# Mutating a minibinder against a Methanobacterium SAVED-domain protein

An aspartate in a loop of the target met three side chains of the starting binder at once: a tyrosine, a lysine and an arginine. The target was a SMODS-associated and fused to various effectors (SAVED) domain-containing protein from Methanobacterium, and the binder had 75 residues. All structures and outcomes here came from computational prediction, and real binding may differ.

Target sequence: MITLVTNIENSHFEEALTKTKAQKVVFVYEYLDDKDKFKTLFSDLDLPGDHELEYHHQSPDDLKIASEQLKKILSITFNESSDIYFALKPGALGLHILEAAKEFDIKSIKRIYVIQGDKLDDFKACVW

Starting binder: MSPMEEMFEEYEEAVRMVRSAETEEEARKKYNYYKGPDGGGPNSTPEEREYYEELKRRLREIYEEVKEEIRRRNQ

In silico complex, binder last:
Amino acid sequence: MITLVTNIENSHFEEALTKTKAQKVVFVYEYLDDKDKFKTLFSDLDLPGDHELEYHHQSPDDLKIASEQLKKILSITFNESSDIYFALKPGALGLHILEAAKEFDIKSIKRIYVIQGDKLDDFKACVW
Amino acid sequence: MSPMEEMFEEYEEAVRMVRSAETEEEARKKYNYYKGPDGGGPNSTPEEREYYEELKRRLREIYEEVKEEIRRRNQ
């Protein structure tokens, strides 16, 4: 199964979904406003087929709890997926997601995309 | 409120919203908006995770039923 782990709640999400051909999306958010934006975005997409979707709330106020939650979520994702992609906004949550991902099998991670300026850029695996 | 009660309340709202659709496009948008309820989080027990997966499956089934009903009405 191809899984996209993302915190992107804007038009770059559709680009990420298209590039990855993910069958499952794991949306990670800190604030309800971001989850609400994503729900609206996703409902408006005219996608060919059905995508599995899961939401995971991360505490913005307790970094230790957030790190433990991220590792548990990623453990599920790595256990069920053959191919994993990340598509991330710049900022603390994206960095925490990547830091948590280091604990797992890097061979399952196919690409990491990060928003830079107005583009969704492929983050080089050699830097990972 | 317990995690399972919260999951069930979100599921019930999703069902009501999907069943309110009058067109296939409306049903798809509502299903996509409400699917994937918040639940089965990282501290979930195996029982809670299984319940979460059951509710997702039931919502998919209801969505397919609603689409079929709309199709029958529009023949």
């Amino acid at each position: 199964m191809i899984t996209l782990v993302t915190n992107i709640e804007n038009s770059h999400f559709e680009e990420a979904l298209t590039k990855t051909k993910a069958q499952k999306v794991v949306f990670v958010y800190e604030y309800l406003d971001d989850k609400d934006k994503f729900k609206t975005l996703f409902s408006d997409l005219d996608l060919p087929g059905d995508h599995e979707l899961e939401y995971h709330h991360q505490s913005p106020d307790d970094l230790k709890i957030a790190s433990e939650q991220l590792k548990k979520i990623l453990s599920i994702t790595f256990n069920e997926s053959s191919d994993i992609y990340f598509a991330l906004k710049p900022g603390a949550l994206g960095l925490h997601i990547l830091e948590a991902a280091k604990e797992f099998d890097i061979k399952s991670i196919k690409r990491i995309y990060v928003i830079q300026g107005d583009k969704l850029d492929d983050f080089k695996a050699c830097v990972w | 409120m317990s995690p399972m009660e919260e999951m069930f309340e979100e599921y019930e709202e999703a069902v009501r919203m999907v069943r309110s659709a009058e067109t296939e496009e409306e049903a798809r948008k509502k299903y996509n908006y409400y699917k994937g309820p918040d639940g089965g989080g990282p501290n979930s027990t195996p029982e809670e995770r299984e319940y979460y997966e059951e509710l997702k499956r039931r919502l998919r089934e209801i969505y397919e039923e609603v689409k079929e009903e709309i199709r029958r009405r529009n023949q």

That aspartate was D50. Each trial mutated the best binder so far, called the parent. Target residues are labelled as such, and all others belong to the binder.

Trial 1. L59->E put an acid in helix 3, replacing a leucine with no steady target contact. The predicted loss was large, and no reliable binding arrangement emerged. Contacts did not explain this, though the leucine may have supported the binder's own fold.

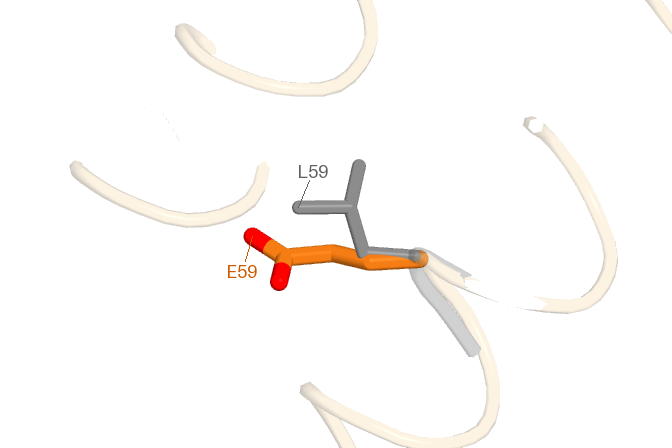
L59->E on the parent's pose, with the old side chain gray and the new one orange; no target residue, otherwise blue, is near enough to appear. The close-ups each come from a single predicted structure, whose polar contacts are dashed; only those that persist from model to model count as bonds in the text.

Trial 2. K35->Y came with G41->H. In helix 2, K35 had lain against target F42 and L53, salt-bridged target D50 and hydrogen-bonded to the target's H51 backbone; G41, in the loop, had grazed target H56. The pair was predicted to impair binding severely, leaving the complex uncertain. Lost charge or a crowded loop could each have been responsible.

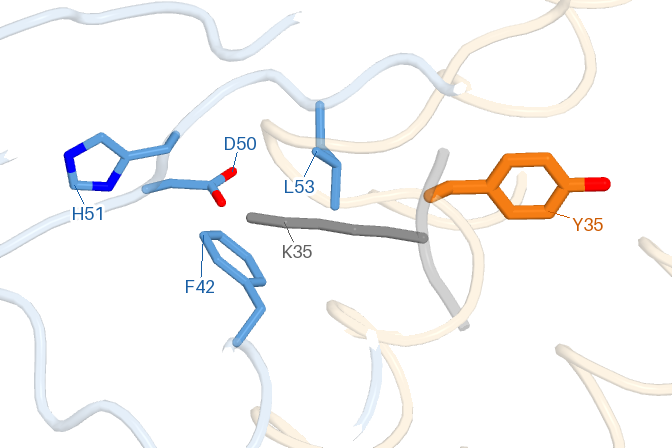
K35->Y on the parent's pose, with target F42, D50, H51 and L53.

Trial 3. E53->I and K67->R both altered helix 3. E53 had sat near the like charges of target E52 and E54, while K67 had no lasting partner. This was a predicted gain, and the variant became the parent. Neither new residue held a target contact, and K56 lost its salt bridge to target E54. Relief of repulsion was a plausible cause, although neither mutation was tested alone.

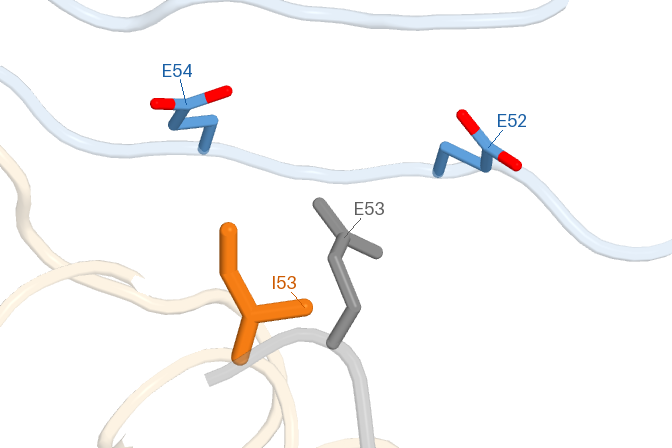
E53->I beside target E52 and E54.

Trial 4. P3->A changed a helix 1 residue with no steady target contact, and G41->L changed the glycine that skimmed target H56, H57 and Q69. Together they were predicted to be very damaging. No dependable complex was modelled, as with G41->H, hinting that this position needed glycine's small size or flexibility.

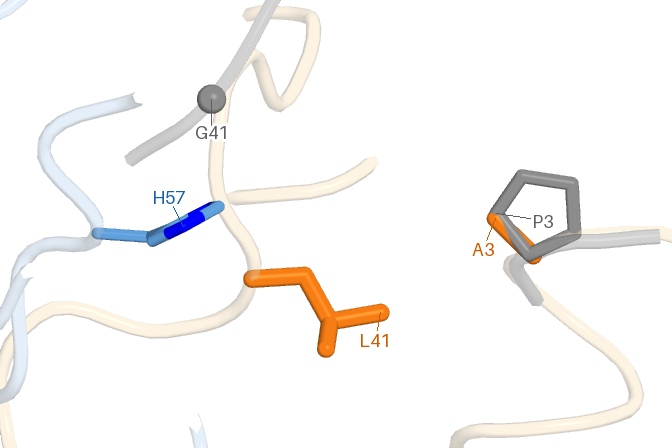
G41->L and P3->A on the parent's pose, with target H57.

Trial 5. N32->D and K35->E added acids to helix 2, where N32 had rested on target F42 and S43, and K35 had paired with target D50. A large predicted loss followed, with no convincing placement of the binder. Repulsion from target D50 was a likely contributor.

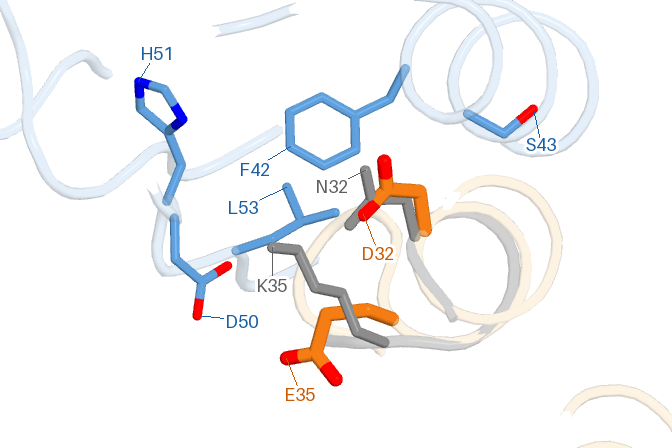
K35->E and N32->D on the parent's pose, with target F42, S43, D50, H51 and L53.

Trial 6. R60->P replaced the helix 3 arginine that formed a salt bridge with target D50. It was predicted to impair binding greatly, and the binder's position became uncertain. Proline could not supply the charge and probably also distorted the helix.

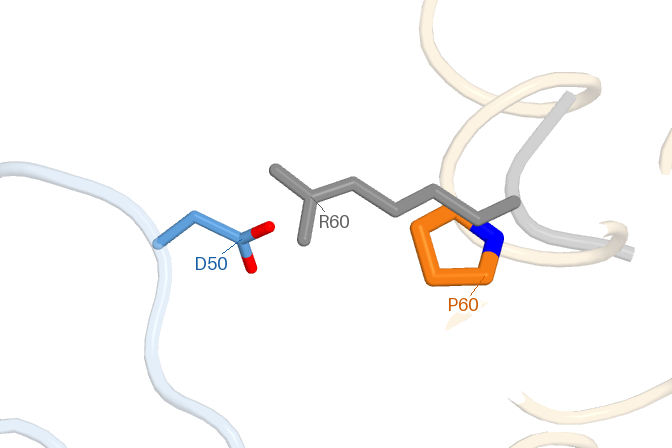
R60->P on the parent's pose, with target D50.

Trial 7. K29->H, at a helix 2 residue that brushed target S43 and D44, accompanied K35->R, at the lysine between target F42 and D50. The predicted loss was severe, with no trustworthy complex. Arginine kept the charge, so its bulkier tip may have fitted poorly, but the histidine could also have been responsible.

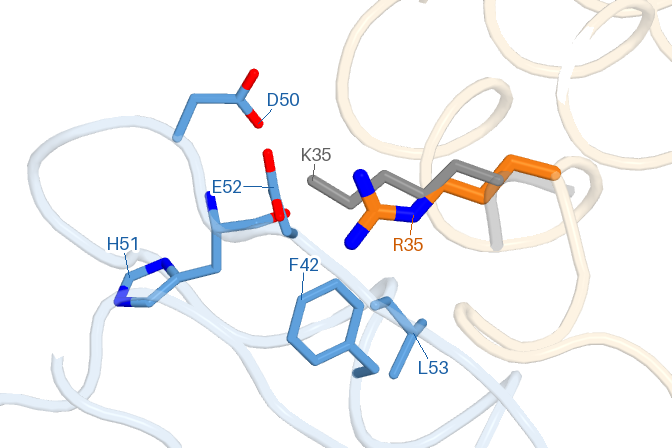
K35->R on the parent's pose, with target F42, D50, H51, E52 and L53.

Trial 8. R28->N shortened a helix 2 side chain that had hydrogen-bonded to the target's L45 backbone. This alone was predicted to be highly damaging, and no clear binding mode remained. Asparagine probably lacked the reach and positive charge suited to this acidic target loop.

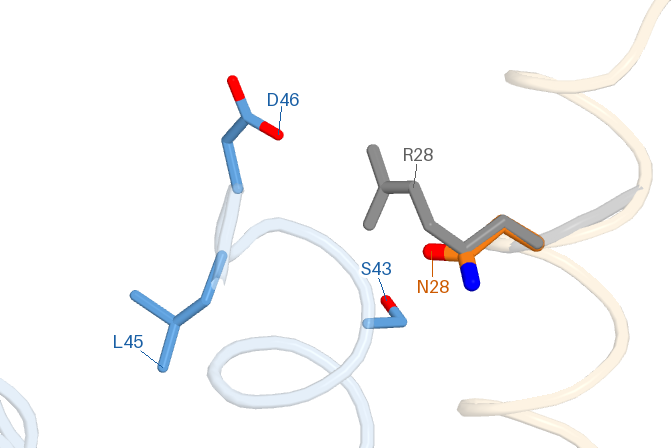
R28->N on the parent's pose, with target S43, L45 and D46.

Trial 9. P37->G changed a loop proline that had leaned on target E54 and shared a backbone hydrogen bond with target Y55. The mutation was predicted to improve binding and was carried forward. G37 bonded backbone to backbone with both target L53 and Y55, and Y52 gained a hydrogen bond to the target's L53 backbone. Unlike proline, glycine has a backbone NH, which probably helped it pair with the target strand. This seemed to outweigh the loss of K35's packing on target L53 and D38's hydrogen bond to target Y29.

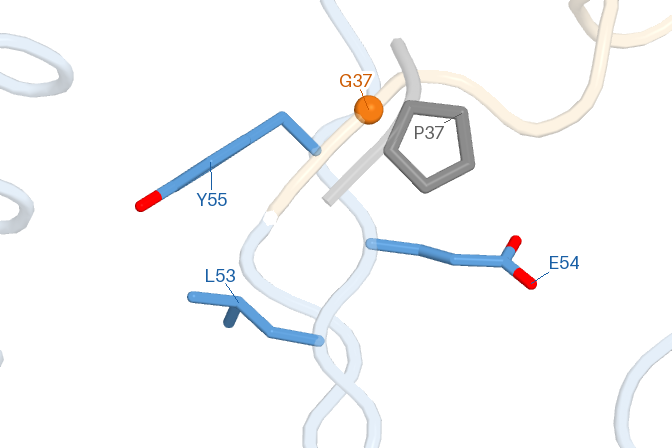
P37->G alongside target L53, E54 and Y55.

Trial 10. Y52->T and R60->M were made in helix 3. Y52 had bonded to the target's L53 backbone and covered target E54, while R60 had paired with target D50. The result was a large predicted loss. T52 made no steady contact, M60 only grazed target D50, and Y31 stopped packing against that aspartate. A new hydrogen bond from K56 to the target's L53 backbone apparently could not compensate.

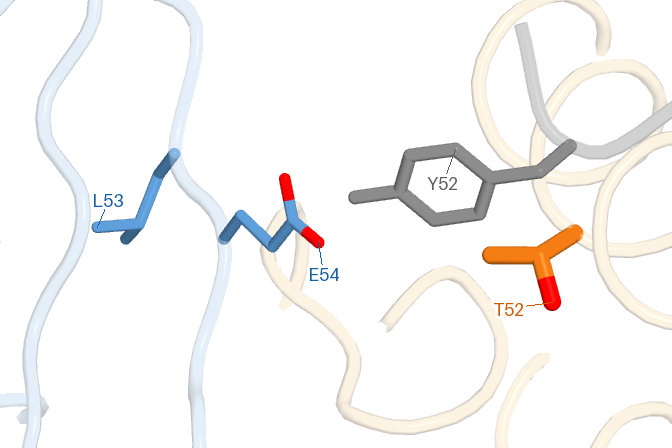
Y52->T with target L53 and E54.

Trial 11. Y33->V replaced a helix 2 ring lying across target K39, T40 and S43, while R60->H replaced the arginine paired with target D50. Binding was predicted to suffer badly, and the docking was unresolved. Valine offers less surface and histidine is usually neutral, so either could have mattered.

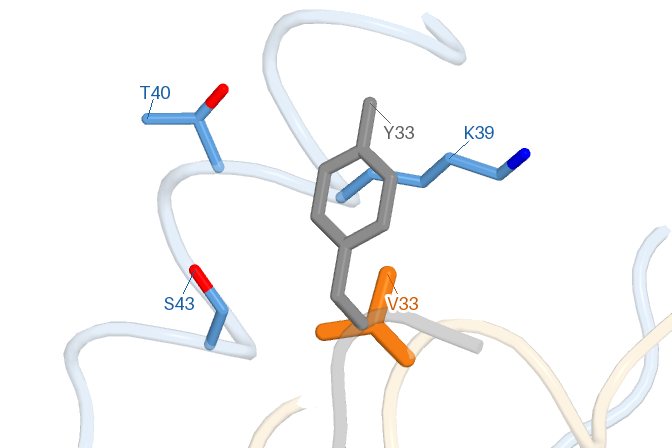
Y33->V on the parent's pose, with target K39, T40 and S43.

Trial 12. G36->L and D38->Y enlarged two loop residues. G36 had lightly touched target L53 and Y55, and D38 target Y55 and H56. They were predicted to impair binding. L36 merely brushed target L53, and Y38 found no stable partner. Despite some new contacts elsewhere, Y52 lost its hold on the target strand and K35 left target F42, suggesting that the added bulk shifted the interface.

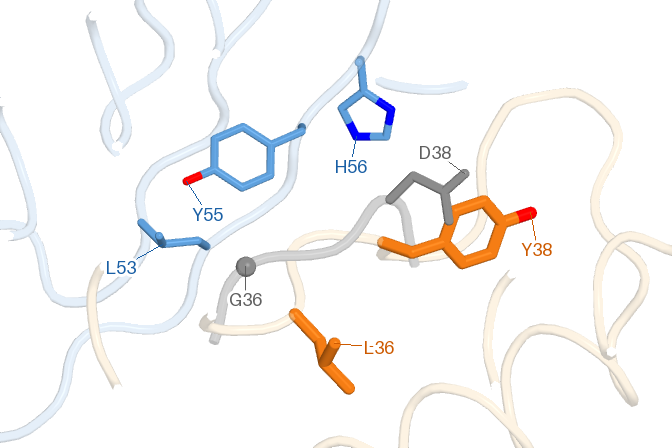
D38->Y and G36->L near target L53, Y55 and H56.

Trial 13. R28->Q changed an arginine that in this parent both bonded to the target's L45 backbone and lay against target D46 in a salt bridge. A large loss was predicted. Q28 only skimmed target L47, and Y31 lost its hydrogen bond and packing with target D50. As with asparagine, a neutral amide seemed unable to secure this target loop.

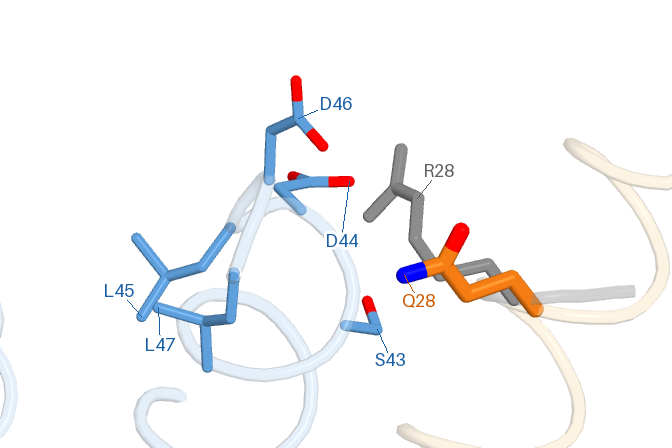
R28->Q with target residues S43 through L47.

Trial 14. R28->E reversed the charge facing target D46, and K35->R changed the lysine contacting target F42, D50 and H51. The combination was predicted to be severely damaging and yielded no credible complex. Given the earlier R28 results, the glutamate could have sufficed, so the effect of R35 stayed unclear.

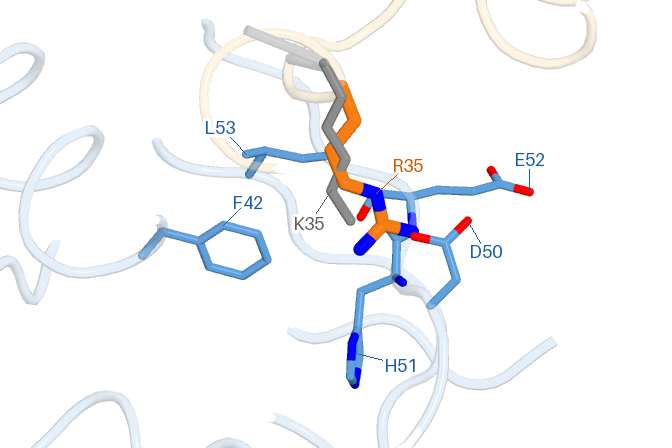
K35->R on the parent's pose, with target F42, D50, H51, E52 and L53.

Trial 15. K29->E and G39->L altered marginal contacts: K29 with target S43 and D44, and the loop's G39 with target E54. The predicted loss was large. E29 sat near the like charge of target D44, L39 held no contact, and N43 lost its hydrogen bond to target K72. Repulsion and a reshaped loop were both plausible causes.

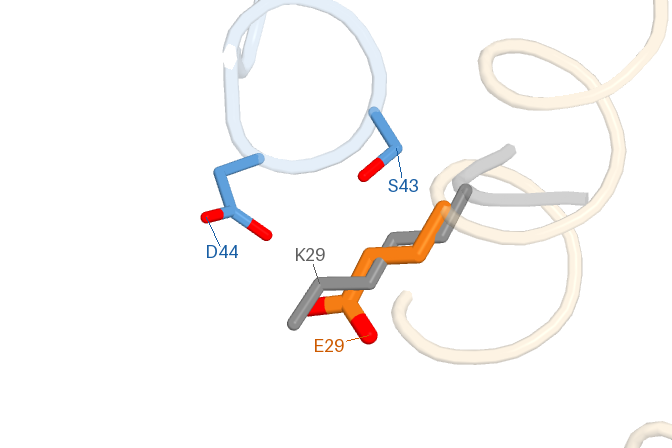
K29->E beside target S43 and D44.

Trial 16. D38->Y, at the loop residue grazing target Y55 and H56, was paired with N43->D, at the one hydrogen-bonded to target K72. The outcome was a predicted loss. D43 formed a salt bridge with target K72, but Y38 again had no steady partner. G37 lost its bond to target Y55, and Y52 its bond to target L53. Weakened strand pairing may have outweighed the new bridge.

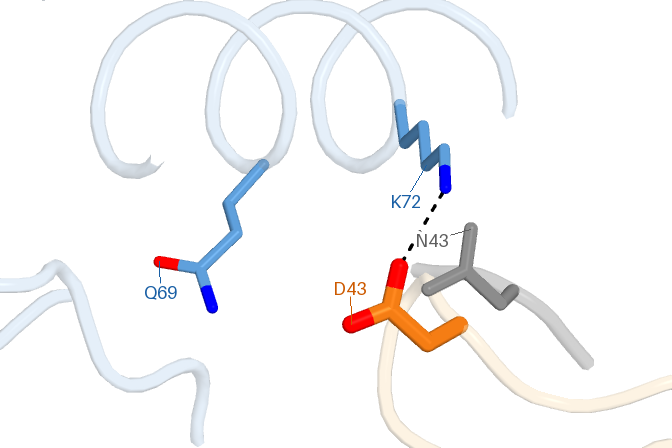
N43->D with target Q69 and K72.

Trial 17. R28->Q removed the arginine holding target L45 and D46, and Y52->F removed the hydroxyl from the tyrosine contacting target L53 and E54. This was predicted to impair binding sharply. Q28 made only glancing contacts, while F52 still rested on target E54 but lacked the backbone bond. R28->Q had been very damaging alone, so the hydroxyl's worth could not be judged.

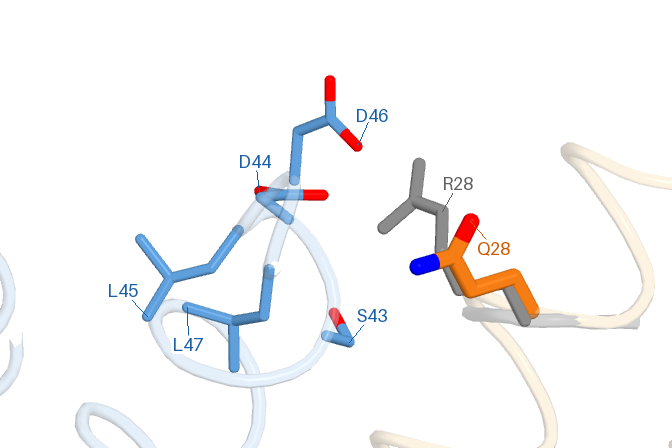
R28->Q with target residues S43 through L47.

Trial 18. P42->I changed a loop proline resting on target Q69 and K72. R49->L changed a helix 3 arginine that bridged target E54 and E80 but lay near the like charge of target K24. The pair was predicted to be damaging. I42 extended its packing to target I73, but L49 made no steady contact and Y31 let go of target D50. The lost salt bridges probably cost more than the extra packing returned.

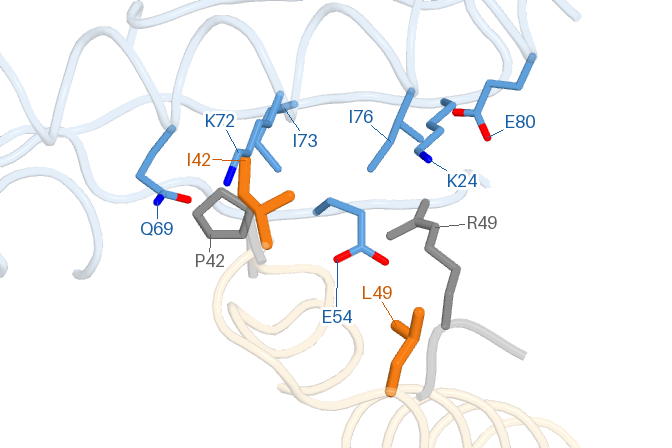
P42->I and R49->L with target K24, E54, Q69, K72, I73, I76 and E80.

The best design came from trial 9 and carried P37->G, E53->I and K67->R. Its interface was modelled with confidence, and it showed a large predicted gain over the start.

Final binder: MSPMEEMFEEYEEAVRMVRSAETEEEARKKYNYYKGGDGGGPNSTPEEREYYIELKRRLREIYEEVREEIRRRNQ

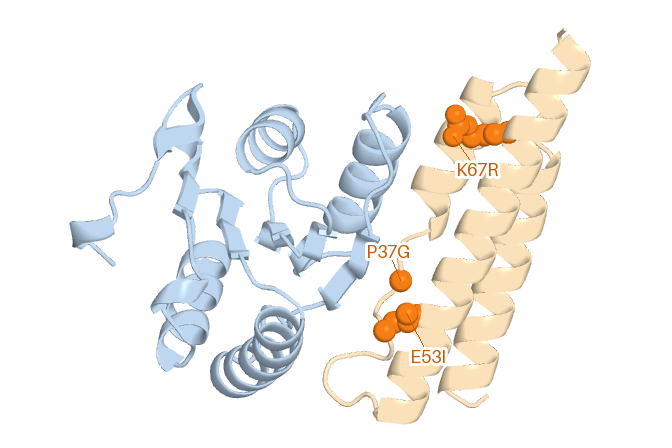
The final complex, with the target pale blue, the binder pale orange and side chains that differ from the start as orange spheres.

The predictions favored a binder that met this target's acids with long, positive side chains: R28 at target D46 and the neighboring L45 backbone, K35 and R60 at target D50, and R49 at target E54 and E80. The evidence was clearest for R28, where single mutations were damaging. Along the target's L53 to Y55 strand, they favored glycine at binder position 37 for backbone pairing, supported by Y52. The best model also kept Y31 on target D50, N32 on target F42, Y33 across target K39, T40 and S43, and P42 and N43 at target K72.

The predictions argued against acids at binder positions 28, 29, 35 and 53, and against bulky replacements at loop positions 36, 38, 39 and 41, though all of that evidence came from paired mutations. They also disfavored a charge at L59 and a proline at R60, both within helix 3.